# An antibody Fv against a Pseudonocardia NTF2 family protein

The starting design is an antibody Fv that sits on its target, a nuclear transport factor 2 family protein from Pseudonocardia, by way of its heavy chain. Every structure and binding outcome here is computed, and none is measured.

Target sequence: MTDIQAFADRYVAIWNEADPATRRAAVDELWAPDATEYTDTREHRGHAALRERVRSSHDELVADKGYRFHRDGPAHGHHGTVAFRAVMRPAAGGDVEWSALIVARLDDEGRIREDHQFALAP

Starting design: VH: DVKLVESGGGLVKLGGSLKLSCAASGFDADNITESWVRQTPEKRLELVATIELDGGKKYHPDTMKGRFTISRDNAKNTLYLQMSSLKSEDTALYYCARFLNLPRHFSSYWGQGTTLTVSS VL: DVVMTQTPLSLPVSLGDPASISCRSSQSLVDSRGINNLHWYLQKPGQSPKLLIYKASNRSSGVPDKFSGSGSGTDFTLKISRVEAEDQGVYFCSQLSESHLTFGGGTKLEIK

Predicted starting complex, target first:
Amino acid sequence: MTDIQAFADRYVAIWNEADPATRRAAVDELWAPDATEYTDTREHRGHAALRERVRSSHDELVADKGYRFHRDGPAHGHHGTVAFRAVMRPAAGGDVEWSALIVARLDDEGRIREDHQFALAP
Amino acid sequence: DVKLVESGGGLVKLGGSLKLSCAASGFDADNITESWVRQTPEKRLELVATIELDGGKKYHPDTMKGRFTISRDNAKNTLYLQMSSLKSEDTALYYCARFLNLPRHFSSYWGQGTTLTVSS
Amino acid sequence: DVVMTQTPLSLPVSLGDPASISCRSSQSLVDSRGINNLHWYLQKPGQSPKLLIYKASNRSSGVPDKFSGSGSGTDFTLKISRVEAEDQGVYFCSQLSESHLTFGGGTKLEIK
């Protein structure tokens, strides 16, 4: 249980990380080298694509627009799969403007082999 | 830092077919809508087709329905517009556009456009 | 479809004068949160459209404060406090509410 909550917190934290080198290192630690992240309309395969995916979202949503990502409630997991909800809201305060269900399938080393972000109504 | 590059425009005869492409890079988010928007010679802007957030819903205005088909290659981050049964009124500059539509924020991203000319 | 009507269609302005553009929609653009889903673009000659104002009154990143948007429901206004040469082009209003994206007919602003 504690590893699952810590995993979910690490996943969310990477999107908020302002230092580019720290953020890139966190991508490489969190995702397996051949991992794929799926969103509703995109897929991002491998570390190069995932670094760019995380960088561009951070730069546009967190750095430029002042949003911050948070885990919403506890993470759940079994059989190498972790699921949790994430939300985005203004750092200065305000309502949730985006939310998702995150489902991550982990490898034997605890890194993401595949994850899905299912966009939800805020 | 979104970059959108359209290609595939050109001169096509009445009733012909053409496929447009839009290569994208940079910011990518679940809540981005992708669209083809055209600008007529009279400078009017018209929606041609949209892929909605849930990945499966596609929209074409009634005047384009059955003639134009929007599609996406997720691995290549490329949006397509397949056009058929072309009419003279389809002559336009075709833009690829992305829209981030949040409750209290909105952003738009546009390519440079690719020109389609339909000759009689 | 939501019809967007802009006036005037042509707007000649002297340098340094203010300008005002009207946009009316065929139905209310206010959503359930009380937010007006009306946006303003400027298309300069040879360029693609660029967002100026979003959600009726918010300036897009990098847009000078001489541009302001106001209005609610079906009646919206874009104001430019002092027109400069770089402000020339075609201004569009648009809506992206629960209805599909539509645009006004455009307003060509020129220095006379």

Binder residues carry H: or L: for the heavy or light chain, and target residues have no prefix. Numbering is sequential along each chain.

In CDR-H1, H:Phe27 lies against a target helix at Ser56, Ser57, Glu60 and Leu61, while H:Asp28 forms a salt bridge with Arg42. CDR-H3 spans the helix and the nearby strands, with H:Leu100 against Lys65, H:Leu102 against Tyr67 and Met88, and H:Pro103 against Glu97. Each candidate is made from the best design so far, the working design, and compared with it.

## CDR-H1, the helix and Trp98

Should H:D30I and L:I35Y be adopted, the target is predicted to be held more tightly. H:Asp30 hydrogen-bonds to Thr39 and rests against it and Trp98. The isoleucine gives up Thr39 and settles among Leu61, Met88 and Trp98, a nonpolar cluster that plausibly suits a branched hydrocarbon better than a carboxylate. H:Asp28 loses a backbone hydrogen bond to Arg53, but CDR-H3 gains ground: H:Arg104 meets Pro90, H:His105 meets Tyr67, and H:Ser107 hydrogen-bonds to Lys65.

Position L:35, in CDR-L1, makes no lasting contact as either residue. The contacts therefore point toward the heavy-chain mutation, though the pair is never separated. Both enter the working design.

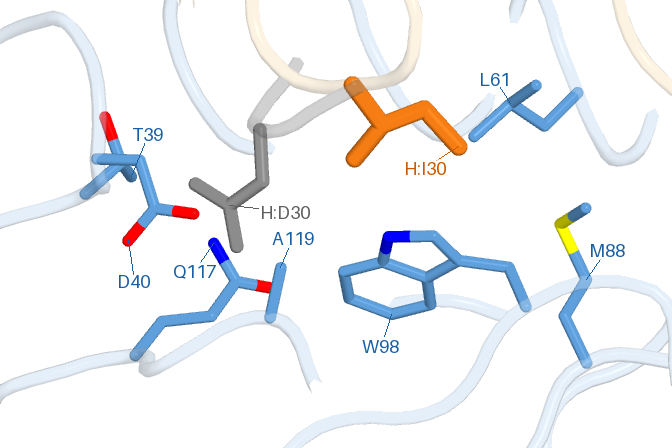
H:D30I near Thr39, Leu61, Met88 and Trp98, with the old side chain gray, the new one orange and target residues blue. In every panel, a dashed line is a polar contact in that particular model; a bond that most other predictions lack is treated as absent in the text.

The pairing of H:F27W with H:D28L is worth a look, because it greatly impairs predicted binding. H:Phe27 lies along Ser57, Glu60 and Leu61, whereas the larger tryptophan sits against Arg42, His44 and Arg53. The leucine ends up at Glu60, without the aspartate's salt bridge to Arg42 or its backbone hydrogen bond to Thr41. The two positions have roughly traded partners, suggesting that the loop cannot fit these side chains in its former arrangement. Neither is kept.

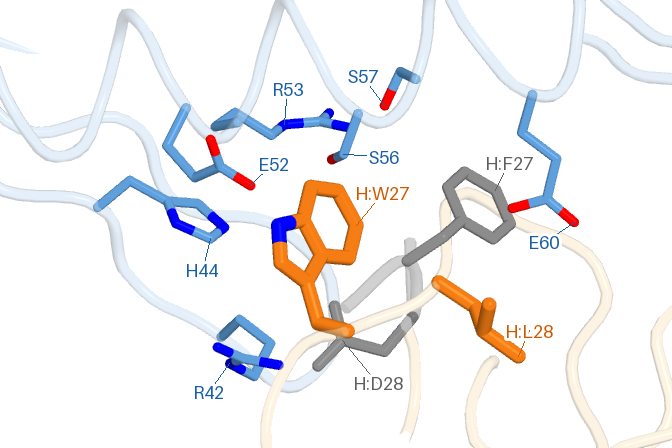
H:F27W and H:D28L, with target residues including Arg42, His44, Arg53, Ser57 and Glu60.

It would seem that H:A29L with H:I30M leaves computed affinity lower. H:Ala29 only grazes Thr41, Arg53 and Ser57, while the leucine reaches Leu61, and H:Asp28 recovers its backbone bond to Arg53. The methionine, however, keeps only Trp98 from the isoleucine's cluster. A flexible side chain may fill that space less well, or the new leucine may compete for Leu61. The working design retains alanine and isoleucine.

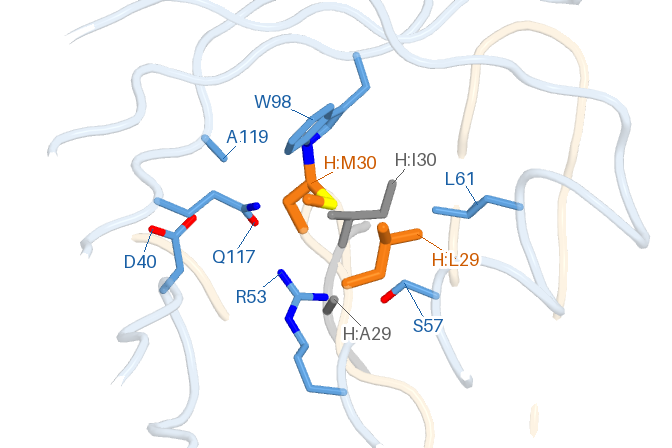
H:A29L and H:I30M, shown with Arg53, Ser57, Leu61 and Trp98 of the target.

## CDR-H3 along Glu97

Relative to the working design, H:P103H makes the modelled interaction weaker. The proline ring rests against Glu97, and the histidine exchanges that packing for a backbone hydrogen bond to the same residue. Proline also restricts the backbone, so a reasonable inference is that it holds the loop in a useful shape, which the new bond does not make up for. The proline stays.

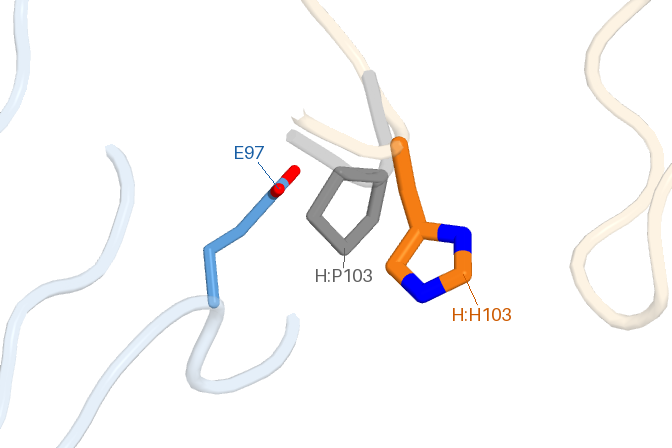
H:P103H beside the target's Glu97.

The candidate carrying H:R104S and H:Y109F is expected to bind about equally well. H:Arg104 lies against Pro90 and Glu97. Serine loses that packing but preserves the backbone bond to Glu97 and adds hydrogen bonds to Tyr67 and Glu97. Phenylalanine, lacking the hydroxyl of H:Tyr109, loses the hydrogen bond to Glu60 and only brushes it. Gains and losses may cancel, or each may be small, and neither mutation is carried forward.

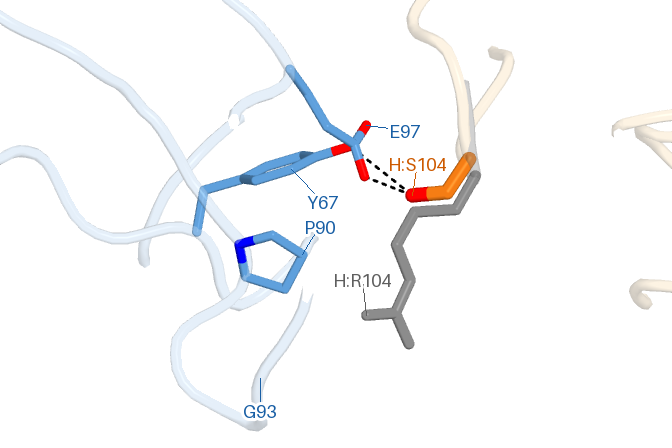
H:R104S with the target's Tyr67, Pro90, Gly93 and Glu97.

## CDR-H2 opposite Asp40

Should H:D54K be adopted, the predicted hold on the target becomes tighter. H:Asp54 places its negative charge close to that of Asp40. Lysine instead lies against Asp40 and Ala119 and donates a hydrogen bond to the Ala119 backbone. This mutation comes alone, so the gain belongs to it, probably through some mixture of relieved repulsion and the new contacts within reach of a longer side chain. H:Lys54 joins the working design.

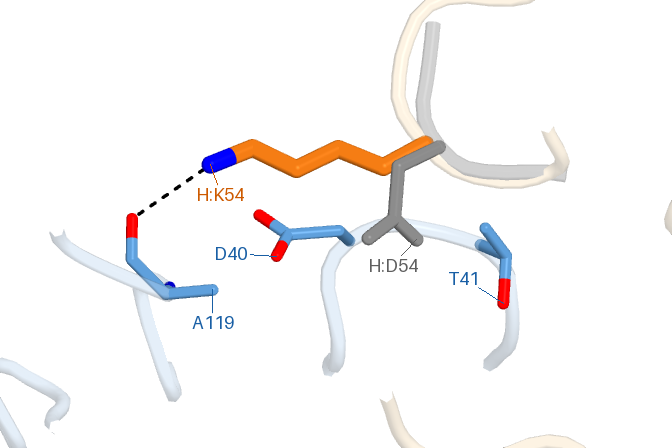
H:D54K with the target's Asp40, Thr41 and Ala119.

## Across CDR-H3 and CDR-H1

H:N101V merits a look too, as it doesn't move predicted binding. Although it sits between H:Leu100 and H:Leu102, which both touch the target, neither asparagine nor valine makes a persistent contact. Extra hydrophobic surface presumably earns nothing without a partner, and the asparagine remains.

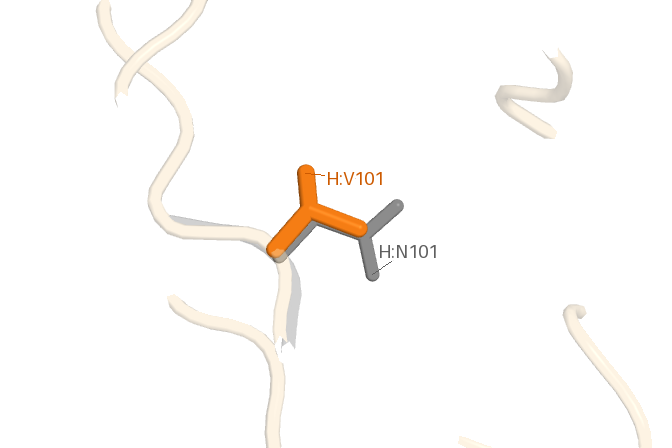
H:N101V, with no target residue near enough to be drawn.

H:D28N together with H:S107P would seem to leave predicted affinity far lower. In the working design, H:Asp28 pairs with Arg42 and H:Ser107 hydrogen-bonds to Lys65. The candidate cannot be placed reliably on the target, so there are no new contacts to read. On chemistry alone, asparagine removes the charge needed for the salt bridge, while proline removes a hydroxyl and constrains the backbone. Either could be responsible, and both are dropped.

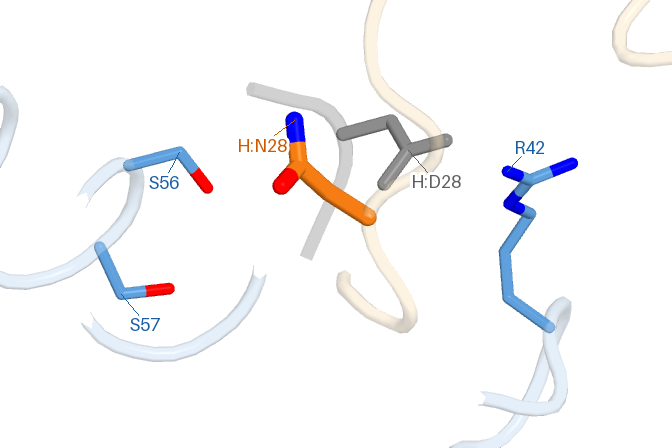
H:D28N laid onto the earlier design's pose, with the target's Arg42, Ser56 and Ser57.

Relative to the working design, H:P103R with L:V30L makes the computed interaction weaker. Locally the arginine looks attractive: it stays against Glu97, adds a backbone hydrogen bond there and forms a salt bridge with Asp95. Position L:30 has no stable contact before or after. Elsewhere, though, H:Asp28 trades its Arg42 salt bridge for Thr39 and His44, H:Asn74 loses its backbone bond to Arg42, and H:Leu100 comes off Glu60. These distant losses may outweigh the local gain, and the pair is set aside.

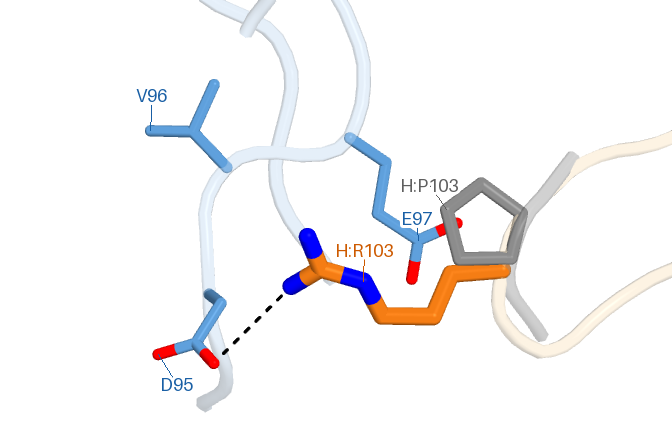
H:P103R with the target's Asp95, Val96 and Glu97.

The candidate with H:L102R and H:S107P is predicted to bind far worse. H:Leu102 normally nestles against Tyr67 and Met88, and H:Ser107 bonds to Lys65, but no trustworthy arrangement of the mutated complex emerges. Arginine would bring a charge to a largely nonpolar patch. H:S107P is also common to both candidates that fail to settle on the target, which casts suspicion on it without isolating it. The working design is unchanged.

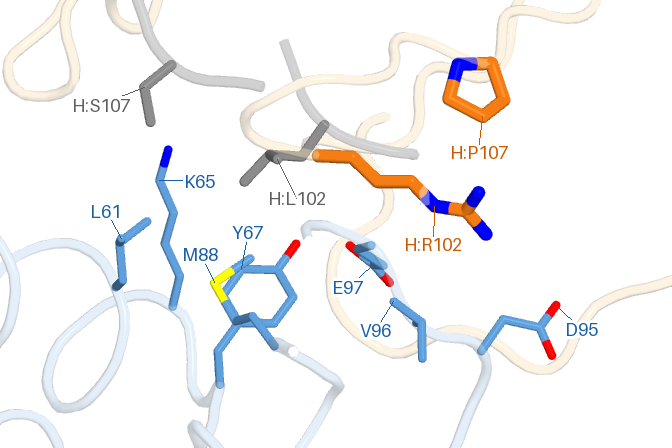
H:L102R and H:S107P, with target residues including Lys65, Tyr67, Met88 and Glu97.

Should H:E34D be adopted, the target is expected to be held about as tightly as before. H:Glu34 forms a salt bridge with Arg42 in the starting design, but in the working design it has no consistent contact, and neither does the shorter aspartate. H:Asn74 loses its backbone bond to Arg42 at no evident cost, which suggests that this bond is dispensable. The glutamate stays.

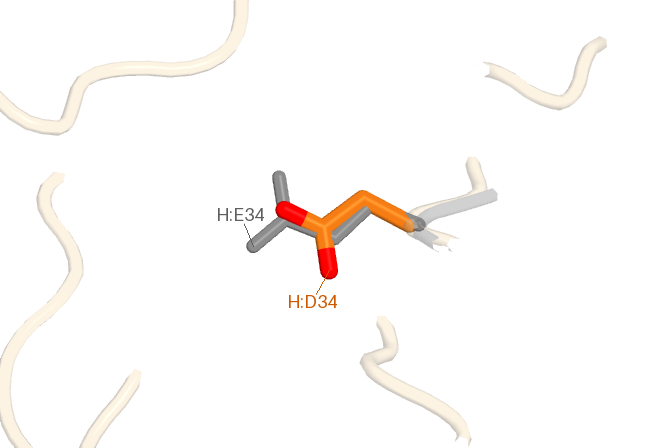
H:E34D, with no target residue within drawing distance.

H:P103R combined with L:R33Y deserves attention, because it impairs modelled binding. Where proline simply rests on Glu97, arginine adds the Asp95 salt bridge, a hydrogen bond to the Val96 backbone and a backbone bond to Glu97. Meanwhile the bond from L:Arg33 to the Val96 backbone disappears, and tyrosine offers no steady replacement. H:Asp28 again gives up its Arg42 salt bridge for Thr39 and His44, H:Lys54 loses its bond to Ala119, and H:Arg104 loses its backbone bond to Glu97. The cost appears to be spread across the interface, and neither mutation is kept.

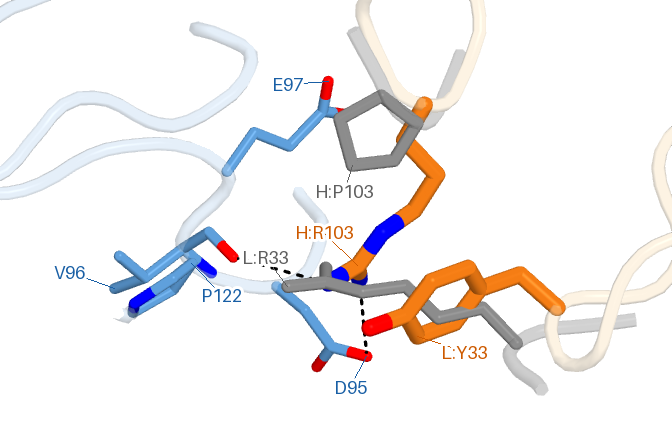
H:P103R and L:R33Y with the target's Asp95, Val96, Glu97 and Pro122.

It would seem that H:P103R on its own leaves predicted affinity much lower. The arginine retains proline's packing against Glu97 and adds backbone-mediated bonds with Val96 and Glu97, this time without the Asp95 salt bridge. H:Asp28 makes the same switch from Arg42 to Thr39 and His44, H:Asn74 loses its bond to Arg42, and H:Leu100 leaves Glu60. So this one CDR-H3 mutation is enough to disturb CDR-H1 in the model, and it is rejected. Since histidine also fares worse here, losing proline's shape is the simplest common explanation.

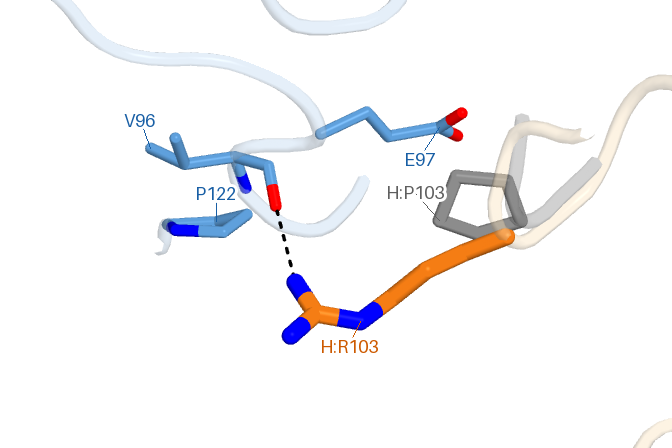
H:P103R with the target's Val96, Glu97 and Pro122.

Compared with the working design, H:P103R plus H:S108G makes the predicted interaction weaker. Arginine again adds bonds with Val96 and Glu97, while position H:108 makes no sustained contact as serine or glycine. The H:Asp28 switch recurs, and H:Phe27 loses its packing against Ser57 and Leu61. The penalty is smaller than with arginine alone, perhaps because glycine lets the loop adjust, but the contacts do not explain the difference. This pair is also left behind.

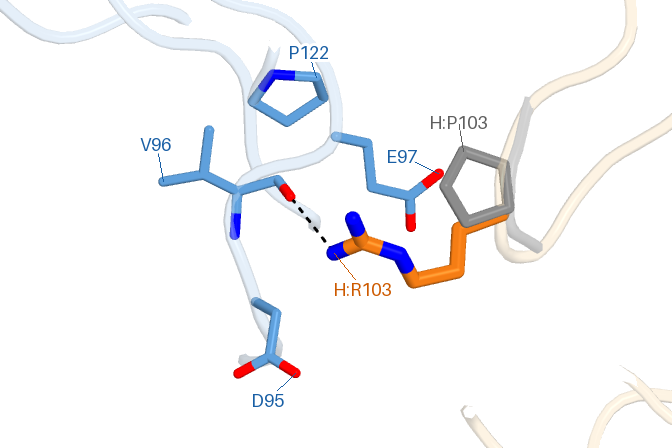
H:P103R shown alongside Asp95, Val96, Glu97 and Pro122 of the target.

## CDR-L2 and CDR-L3

The candidate with L:S60N and L:S97T is computed to bind about equally well. Neither position, in CDR-L2 and CDR-L3 respectively, holds a contact with the target before or after these modest polar substitutions. The backbone bond from H:Asn74 to Arg42 goes, once more without apparent consequence. Both serines remain.

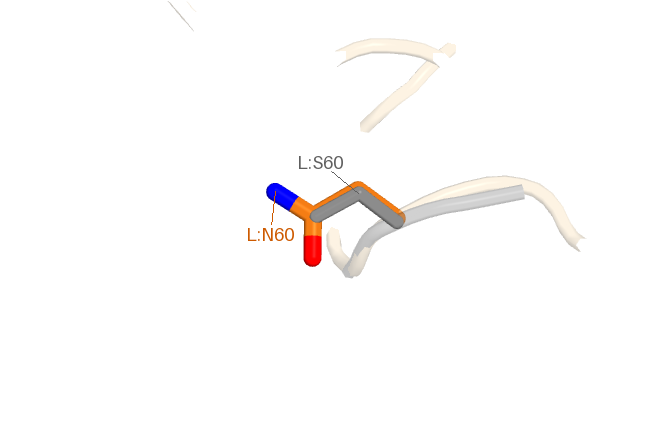
L:S60N, with no target residue close enough to show.

Should L:H100R be adopted, the predicted grip on the target stays about the same. Neither histidine nor arginine engages the target steadily from this CDR-L3 position, so the added charge apparently finds no partner. H:Asp28 loses its packing against Arg42 but not its salt bridge. The mutation is not carried forward.

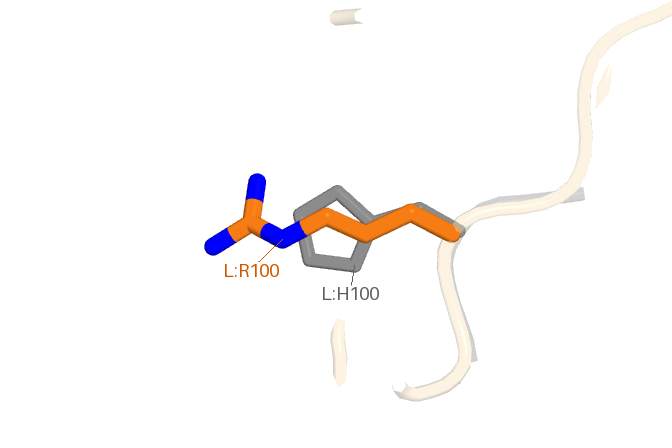
L:H100R, with no target residue in drawing range.

## The whole interface

The best design overall carries H:D30I, H:D54K and L:I35Y. It is predicted to bind far better than the starting design, and its interface is modelled with confidence.

Final design: VH: DVKLVESGGGLVKLGGSLKLSCAASGFDAINITESWVRQTPEKRLELVATIELKGGKKYHPDTMKGRFTISRDNAKNTLYLQMSSLKSEDTALYYCARFLNLPRHFSSYWGQGTTLTVSS VL: DVVMTQTPLSLPVSLGDPASISCRSSQSLVDSRGYNNLHWYLQKPGQSPKLLIYKASNRSSGVPDKFSGSGSGTDFTLKISRVEAEDQGVYFCSQLSESHLTFGGGTKLEIK

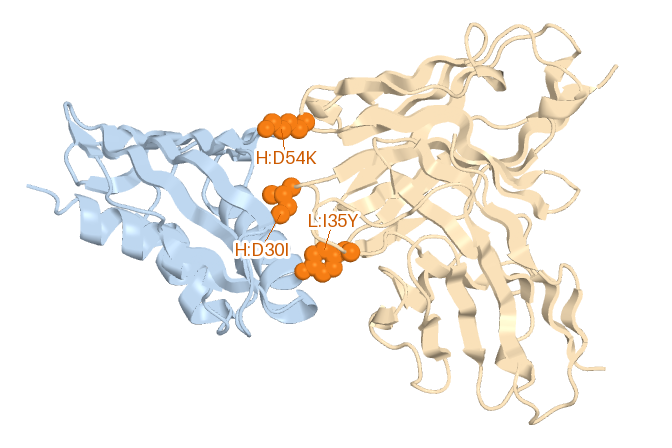
The final complex, with the target pale blue, the binder pale orange and the side chains from H:D30I, H:D54K and L:I35Y as orange spheres.

The predictions favor a binder whose heavy chain matches the target patch by patch. The nonpolar surface takes an aromatic H:Phe27 along the helix, a branched hydrophobic H:Ile30 among Leu61, Met88 and Trp98, and H:Leu102 against Tyr67 and Met88. The neighbouring charges take their opposites, with an acid at H:28 for Arg42 and a lysine at H:54 beside Asp40. In CDR-H3, proline is preferred at H:103, while H:Leu100, H:His105 and the hydroxyl of H:Ser107 surround Lys65. Positions H:104 and H:109 tolerate the paired change tried, and mutations confined to positions without target contacts make little difference.

The same predictions argue against an acid facing Asp40 and against replacing H:Pro103, even when the replacement gains local bonds. With less certainty, because the mutations come in pairs, they also discourage extra bulk at H:27 or H:29, methionine at H:30, charge at H:102 and proline at H:107. Changes that cost H:Asp28 its salt bridge to Arg42, whether directly or from another loop, consistently go with weaker predicted binding.